# Side-chain preferences of a nanobody against monooxygenase YcnE

An aspartate on a helix of YcnE, a monooxygenase from Pseudomonadota, presents its acidic side chain to the first two complementarity-determining regions (CDRs) of the nanobody examined here. The surrounding site is mostly helical, with contributions from loops and a strand. All structures and binding outcomes below are computed predictions, with no affinity measurements behind them.

Target sequence: MATHMKTTALLKARPGKEGELIALLRSLASNSRSEPGNLRWDLWQDQHDETTFIIDELYSDIDSVQAHRATPHFRNYTSRINELATRTAVTSRPLDVVS

Starting nanobody sequence: EVQLVESGGGVVQPGGSLRLSCAASGFTISLGVMYWYRQAAGIERELIASITSGGRPWYVDSVKGRFTISRDNSENTMYLQMNSLRAEDTGLYYCAKQPEGVYYDVDDDFELLAVWGQGTLVTVSS

In silico complex, binder last:
């Protein structure tokens, strides 16, 4: 039985890189939302710290996450992200969620 | 052991069609994502299409609408139907599969973790 998968990423922009980071994340957002297995891709900004961002992703199943990670838009993002921000991400299965 | 073998490449005029096959042996393709990559001379391999175990396809924009990826689990084979071929489609076409039970992370090198075929050459020239 297929299980939805969630990726949550926390990003902190490096000094002076906020504009470039936002541009990269918006490009990633539009391409990711076009993937058949993507159910959600939302970009959030910390209410108090404008250099801190959350990406909220949801995928139909683990295969959809793996397909996402192989795309050129994801590979471009990973090739550039470390110059623009620090990044921590977790991919999670449902433990107690309302579907 | 585990092998992927591509076939179906050849020489074709612009606007033509080819159908590539990727036959798997030593494992079944019923699980995991399968991929088509292409490599033009002097360029790194690029992902052009993928298909999940449930049949969900994805295409890079440059081939969307022209190429169709499919899988036939009973024949243990994946296909790429290529229509309206252009000169820029010339290259070596590889299929790849993520190994069962291995889920790569953002920092993992997909090229080292995946199972690769040997490639089939497609040449589009007038």
């Amino acid at each position: 039985m297929a299980t939805h998968m969630k990726t949550t990423a926390l990003l902190k922009a490096r000094p002076g890189k906020e504009g470039e980071l936002i541009a990269l994340l918006r490009s990633l957002a539009s391409n990711s939302r076009s993937e058949p297995g993507n159910l959600r891709w939302d970009l959030w900004q910390d209410q108090h710290d404008e250099t801190t961002f959350i990406i909220d992703e949801l995928y139909s199943d683990i295969d959809s996450v793996q397909a996402h990670r192989a795309t050129p838009h994801f590979r471009n993002y990973t090739s550039r992200i470390n110059e623009l921000a620090t990044r921590t991400a977790v991919t999670s299965r449902p433990l107690d969620v309302v579907s | 052991e585990v092998q992927l073998v591509e076939s179906g490449g050849g020489v074709v005029q612009p606007g033509g069609s080819l159908r590539l096959s990727c036959a798997a042996s030593g494992f079944t393709i019923s699980l995991g994502v399968m991929y088509w990559y292409r490599q033009a001379a002097g360029i790194e391999r690029e992902l052009i299409a993928s298909i999940t175990s449930g049949g969900r396809p994805w295409y890079v924009d440059s081939v969307k609408g022209r190429f169709t990826i499919s899988r036939d689990n009973s024949e243990n084979t994946m296909y790429l139907q290529m229509n309206s071929l252009r000169a820029e489609d010339t290259g070596l076409y590889y299929c790849a599969k993520q190994p069962e039970g291995v889920y790569y992370d953002v920092d993992d090198d997909f090229e080292l973790l995946a199972v690769w075929g040997q490639g089939t050459l497609v040449t589009v020239s007038s």

Residues are numbered sequentially along each chain, not by an antibody scheme. Each trial modifies the best design so far and is compared with it.

## 1. T52K

The CDR2 substitution T52K is predicted to diminish binding sharply. Threonine rests against target D63, whereas the lysine variant cannot be placed reliably on the target. Although lysine complements an aspartate in charge, its long side chain may not fit the space that threonine occupies.

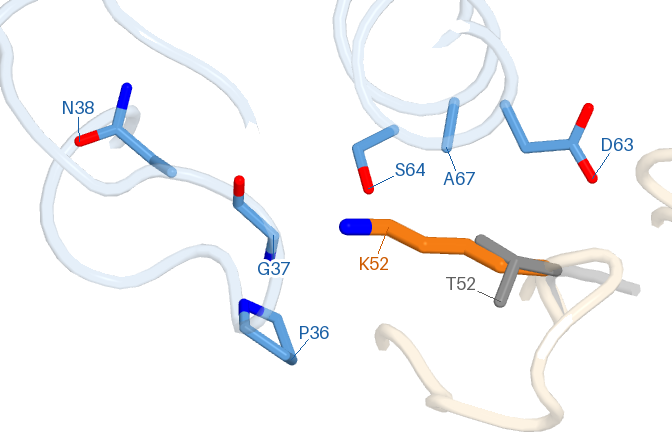
T52K laid onto the earlier design's pose near target D63, S64 and A67, with the old side chain gray, the new one orange and target residues blue. These views use one predicted model apiece and draw its polar contacts as dashes; the text counts only contacts that most of the models share.

## 2. Y35W

With Y35W in CDR1, computed binding goes down. Tyrosine lies against target A70, and tryptophan leaves the binding geometry uncertain. Aromatic character alone seems insufficient, perhaps because the broader indole fits poorly against the helix.

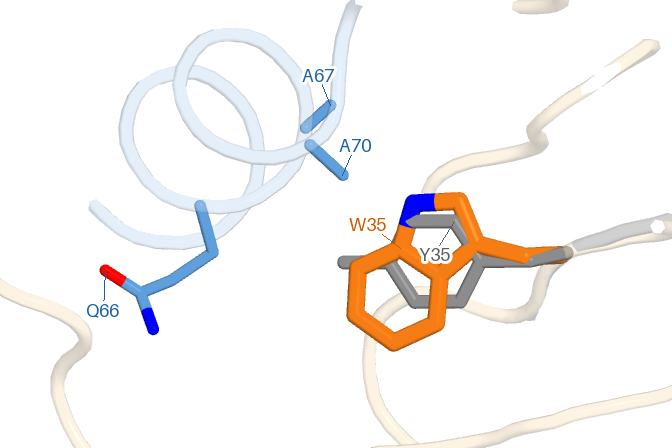
Y35W beside target Q66, A67 and A70.

## 3. Y104L

Y104L in CDR3 is predicted to boost binding and is carried forward. Both residues make backbone hydrogen bonds with target Q66 and R69, so the contacts do not explain the gain. The smaller leucine may simply be easier to accommodate.

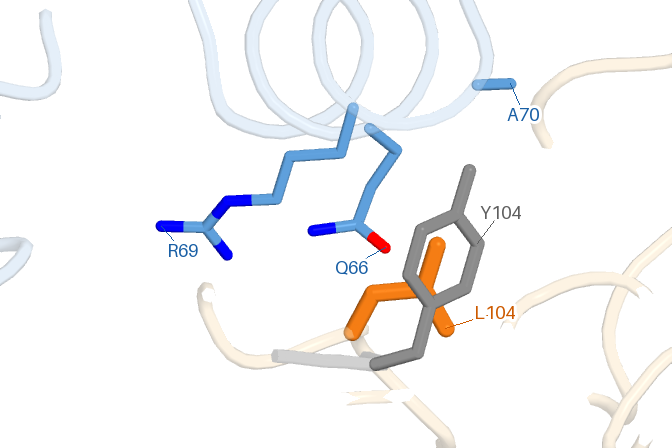
Y104L with target Q66, R69 and A70.

## 4. R56L and V106D

When R56L in CDR2 is combined with V106D in CDR3, the modelled interface improves, and both are retained. Leucine keeps arginine's contact with target P36. Valine touches target R69 and A89, while the aspartate replacing it forms salt bridges with R69 and R87 and lies against F74 and R87. Binder D109 loses its salt bridge to target R75. Placing an acid among arginines plausibly drives the gain, but neither substitution is tested alone.

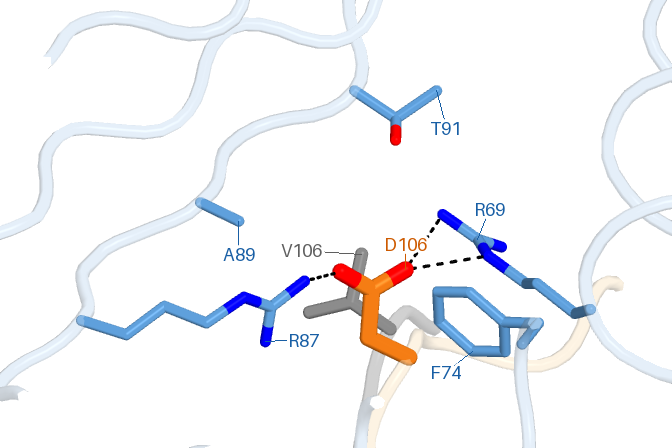
V106D among target R69, F74, R87 and A89.

## 5. V33P

The V33P variant, altered in CDR1, is predicted to bind more weakly. Valine contacts target D63 and A67; proline contacts D63 and Q66. Binder Q98 stops packing against target Q66, although binder L104 gains contact with target R69 and binder D108 a backbone hydrogen bond with target R75. Proline's constrained backbone may shift the interface unfavorably.

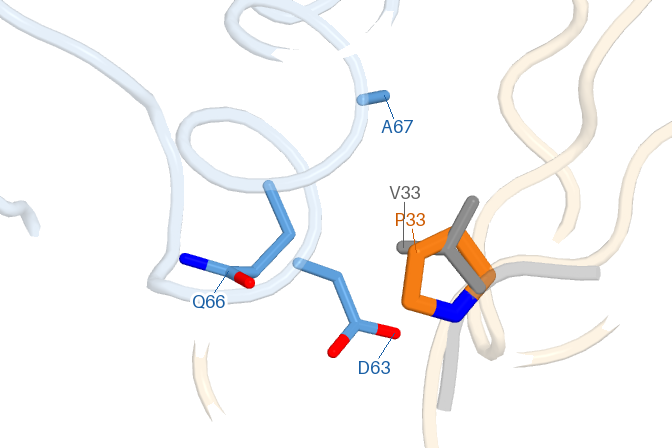
V33P near target D63, Q66 and A67.

## 6. Y35A

Computed binding goes down steeply with Y35A. In the best design so far, this CDR1 tyrosine hydrogen-bonds to the backbone of target Q66 and covers A70, while alanine makes no lasting contact. Binder Q98 also loses its hold on target Q66, and a new contact between binder F110 and target A70 apparently cannot compensate. The position seems to need tyrosine's reach.

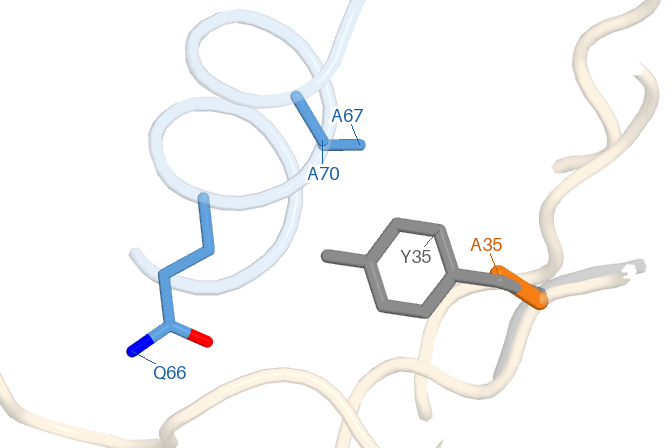
Y35A facing target Q66, A67 and A70.

## 7. Y103M

Y103M in CDR3 leaves predicted binding about the same, so tyrosine stays. The ring touches target I62 and Q66, and methionine keeps only the I62 contact. Nonpolar contact with that isoleucine may be most of what this position contributes.

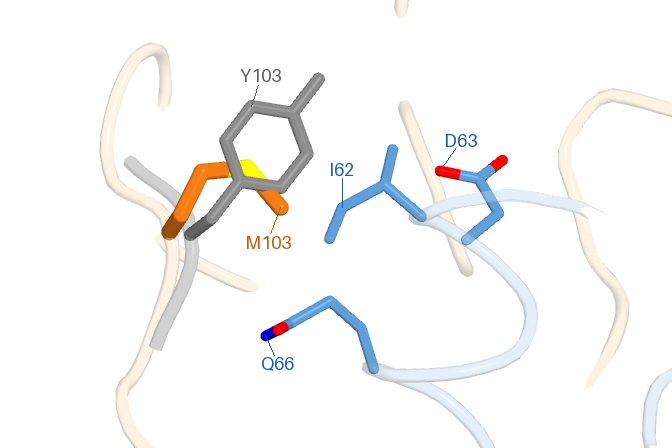
Y103M alongside target I62, D63 and Q66.

## 8. L31S and L56Y

Together, L31S in CDR1 and L56Y in CDR2 are predicted to diminish binding. Binder position 31 has no persistent target contact in either form. At position 56, tyrosine keeps leucine's contact with target P36, extends to G37 and S60, and hydrogen-bonds to S60. These additions do not account for the decline, which could stem from either substitution.

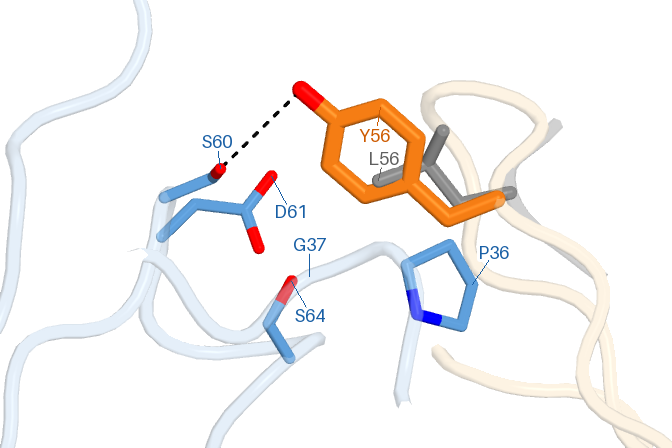
L56Y near target P36, G37 and S60.

## 9. Y35E

The modelled interface deteriorates severely with Y35E. Tyrosine's hydrogen bond to the target Q66 backbone and its packing against A70 give way to a complex with no dependable arrangement. Charged glutamate has no ring and cannot donate a side-chain hydrogen bond. Taken with tryptophan and alanine, this suggests a preference for tyrosine's particular shape and hydroxyl group.

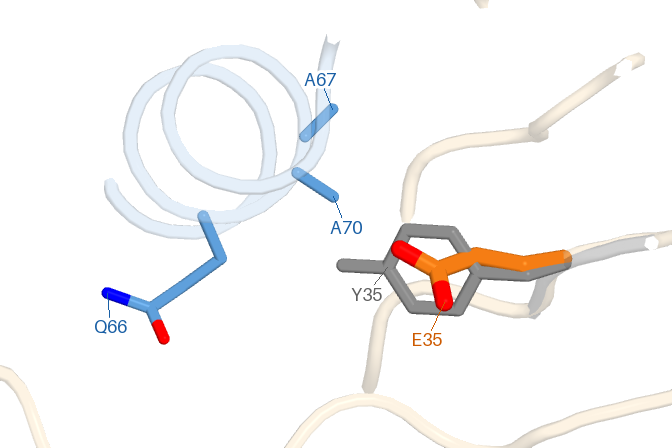
Y35E laid onto the earlier design's pose, with target Q66, A67 and A70.

## 10. G32N and D109Y

A variant carrying G32N in CDR1 and D109Y in CDR3 is predicted to bind far more weakly. The original glycine only grazes target D63, as the aspartate does target R75, yet the variant has no well-defined placement. Losing glycine's backbone freedom or an acid near an arginine could each matter, and this trial cannot separate them.

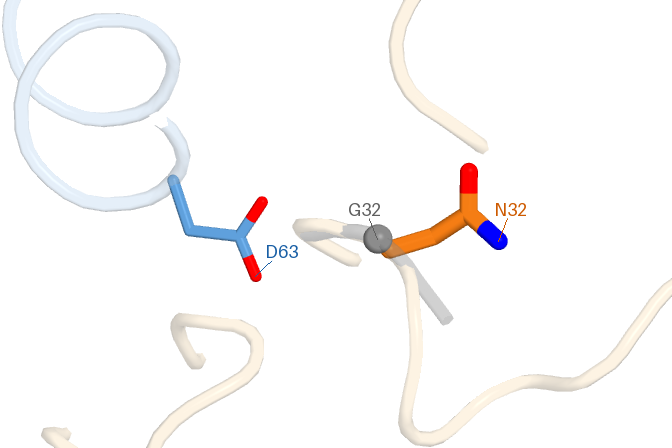
G32N superimposed on the earlier design's pose, beside target D63.

## 11. T52R

T52R in CDR2 sends computed binding far down. Arginine gives up threonine's contact with target D63, instead touching P36 and S64 and hydrogen-bonding to S60 and S64. Neighboring binder S53 loses its backbone hydrogen bond with target D63. As with lysine, a long basic side chain appears to disturb the close fit around this aspartate.

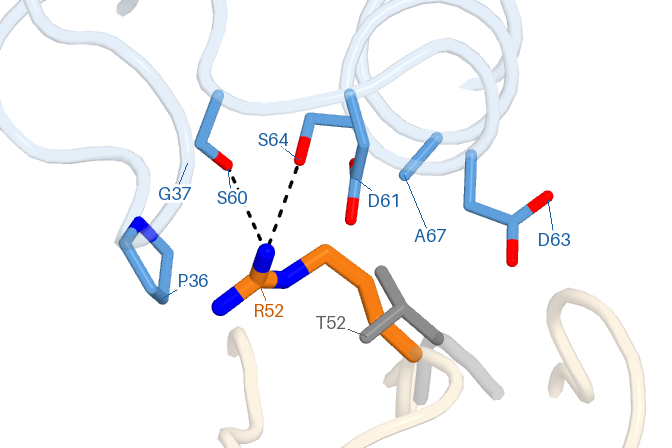
T52R among target P36, S60, D63 and S64.

## 12. L56Y and W58I

Pairing L56Y with W58I in CDR2 is predicted to diminish binding greatly. Beforehand, leucine touches target P36 and tryptophan spans target E35, P36, T71 and P72; afterwards, no reliable complex emerges. Isoleucine probably cannot cover the same surface as the indole, although L56Y, also present in trial 8, may share responsibility.

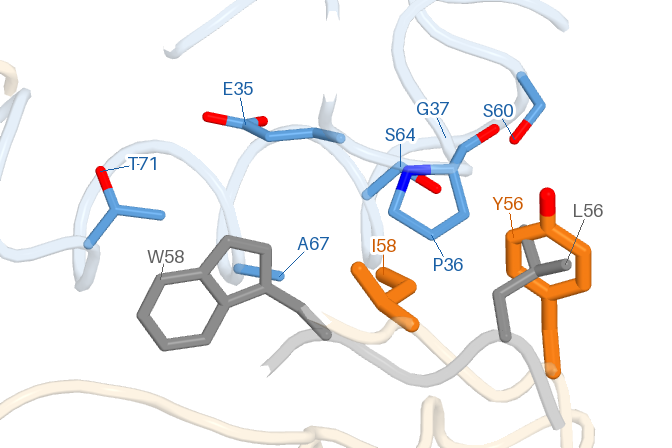
W58I and L56Y with target E35, P36, S60 and T71.

## 13. D105N

Computed binding holds roughly steady with D105N in CDR3, which is not adopted. Aspartate and asparagine both make only glancing contact with target R69, and binder D109 regains its salt bridge to target R75. The charge at binder position 105 appears dispensable.

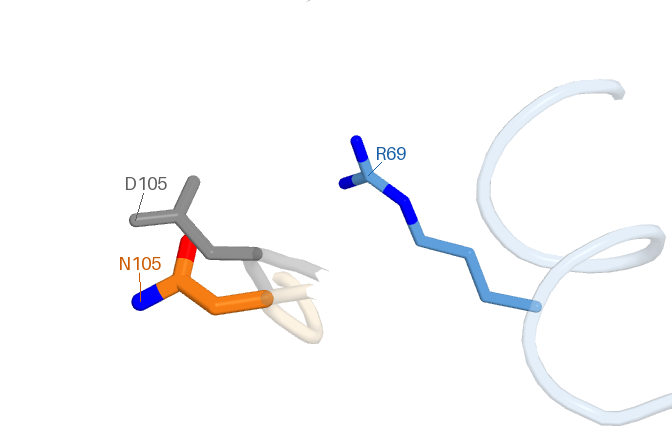
D105N next to target R69.

## 14. Q98L

With Q98L in CDR3, the nanobody is predicted to bind more tightly, and the substitution is kept. Glutamine packs against and hydrogen-bonds to target Q66, which leucine scarcely reaches. Elsewhere, binder L104 settles against target R69 and A70, binder D106 gains a backbone hydrogen bond with target R75, and binder V33 loses contact with target A67. The benefit may be indirect, arising from better seating of CDR3.

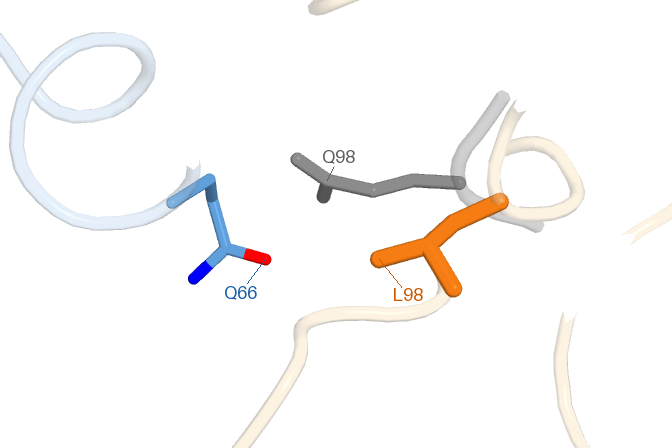
Q98L beside target Q66.

## 15. S53T and L104V

The modelled interface deteriorates when S53T in CDR2 accompanies L104V in CDR3. Threonine preserves serine's hydrogen bonds with target D63. Valine keeps the backbone bonds with target Q66 and R69 but loses leucine's packing against R69 and A70, while binder D106 and D108 lose their backbone bonds with target R75. This points toward the shorter valine, without excluding an effect of S53T.

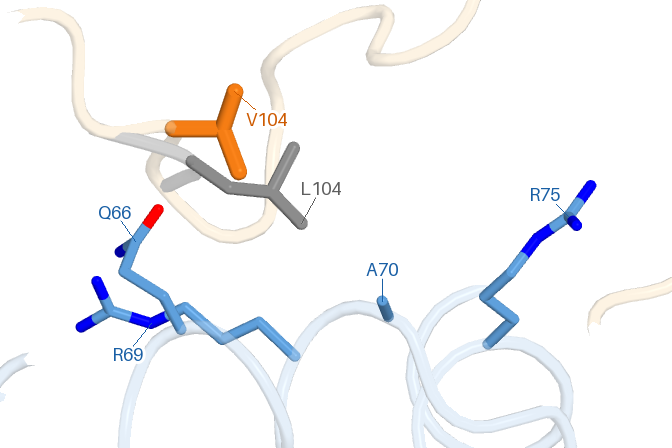
L104V with target Q66, R69, A70 and R75.

## 16. I29S

I29S in CDR1 makes little difference to predicted binding, and isoleucine remains. Neither side chain engages the target consistently, which probably explains the tolerance.

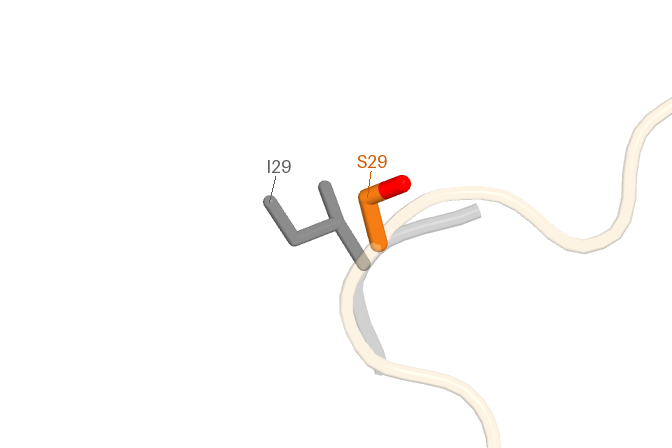
I29S, with no target residue close enough to be drawn.

## 17. T52A and S53H

Computed binding goes down sharply with T52A and S53H in CDR2. Alanine still touches target D63, as threonine does. Histidine retains the backbone hydrogen bond with that aspartate but loses the one made by serine's side chain. The missing hydroxyl is a plausible cause, though the effects of the paired substitutions cannot be separated.

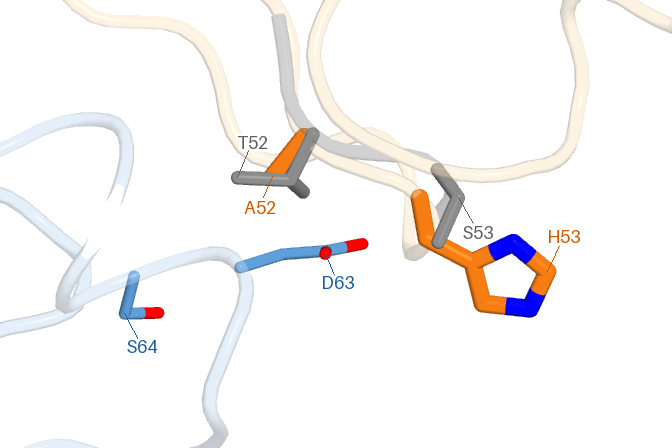
S53H and T52A near target D63 and S64.

## What the predictions favor

The best design overall is that of trial 14, carrying R56L, Q98L, Y104L and V106D. It is predicted to bind far more tightly than the starting nanobody, and its interface is modelled with confidence.

Final nanobody sequence: EVQLVESGGGVVQPGGSLRLSCAASGFTISLGVMYWYRQAAGIERELIASITSGGLPWYVDSVKGRFTISRDNSENTMYLQMNSLRAEDTGLYYCAKLPEGVYLDDDDDFELLAVWGQGTLVTVSS

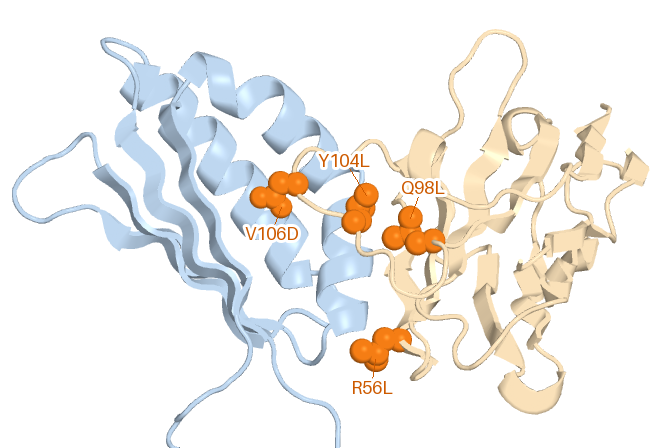
The whole final complex, with the target pale blue, the binder pale orange and side chains that differ from the start as orange spheres.

Around target D63, the predictions favor compact binder residues: valine at 33, threonine at 52 and a hydrogen-bonding serine at 53. Further along the helix, binder Y35 suits the backbone of target Q66 and the small side chain of A70. Binder W58 covers target T71 and P72, and binder L56 meets target P36, although the evidence for positions 53, 56 and 58 comes only from paired substitutions.

In CDR3, the predictions favor leucine at 98 and 104, and accept tyrosine or methionine at 103 against target I62. An aspartate at binder position 106, introduced together with R56L, complements target R69 and R87.

The changes to avoid in the binder are long basic side chains at 52, proline at 33, and tryptophan, alanine or glutamate at 35. With less certainty, the predictions also argue against shrinking W58 or L104, placing histidine at 53 or tyrosine at 56, and combining G32N with D109Y.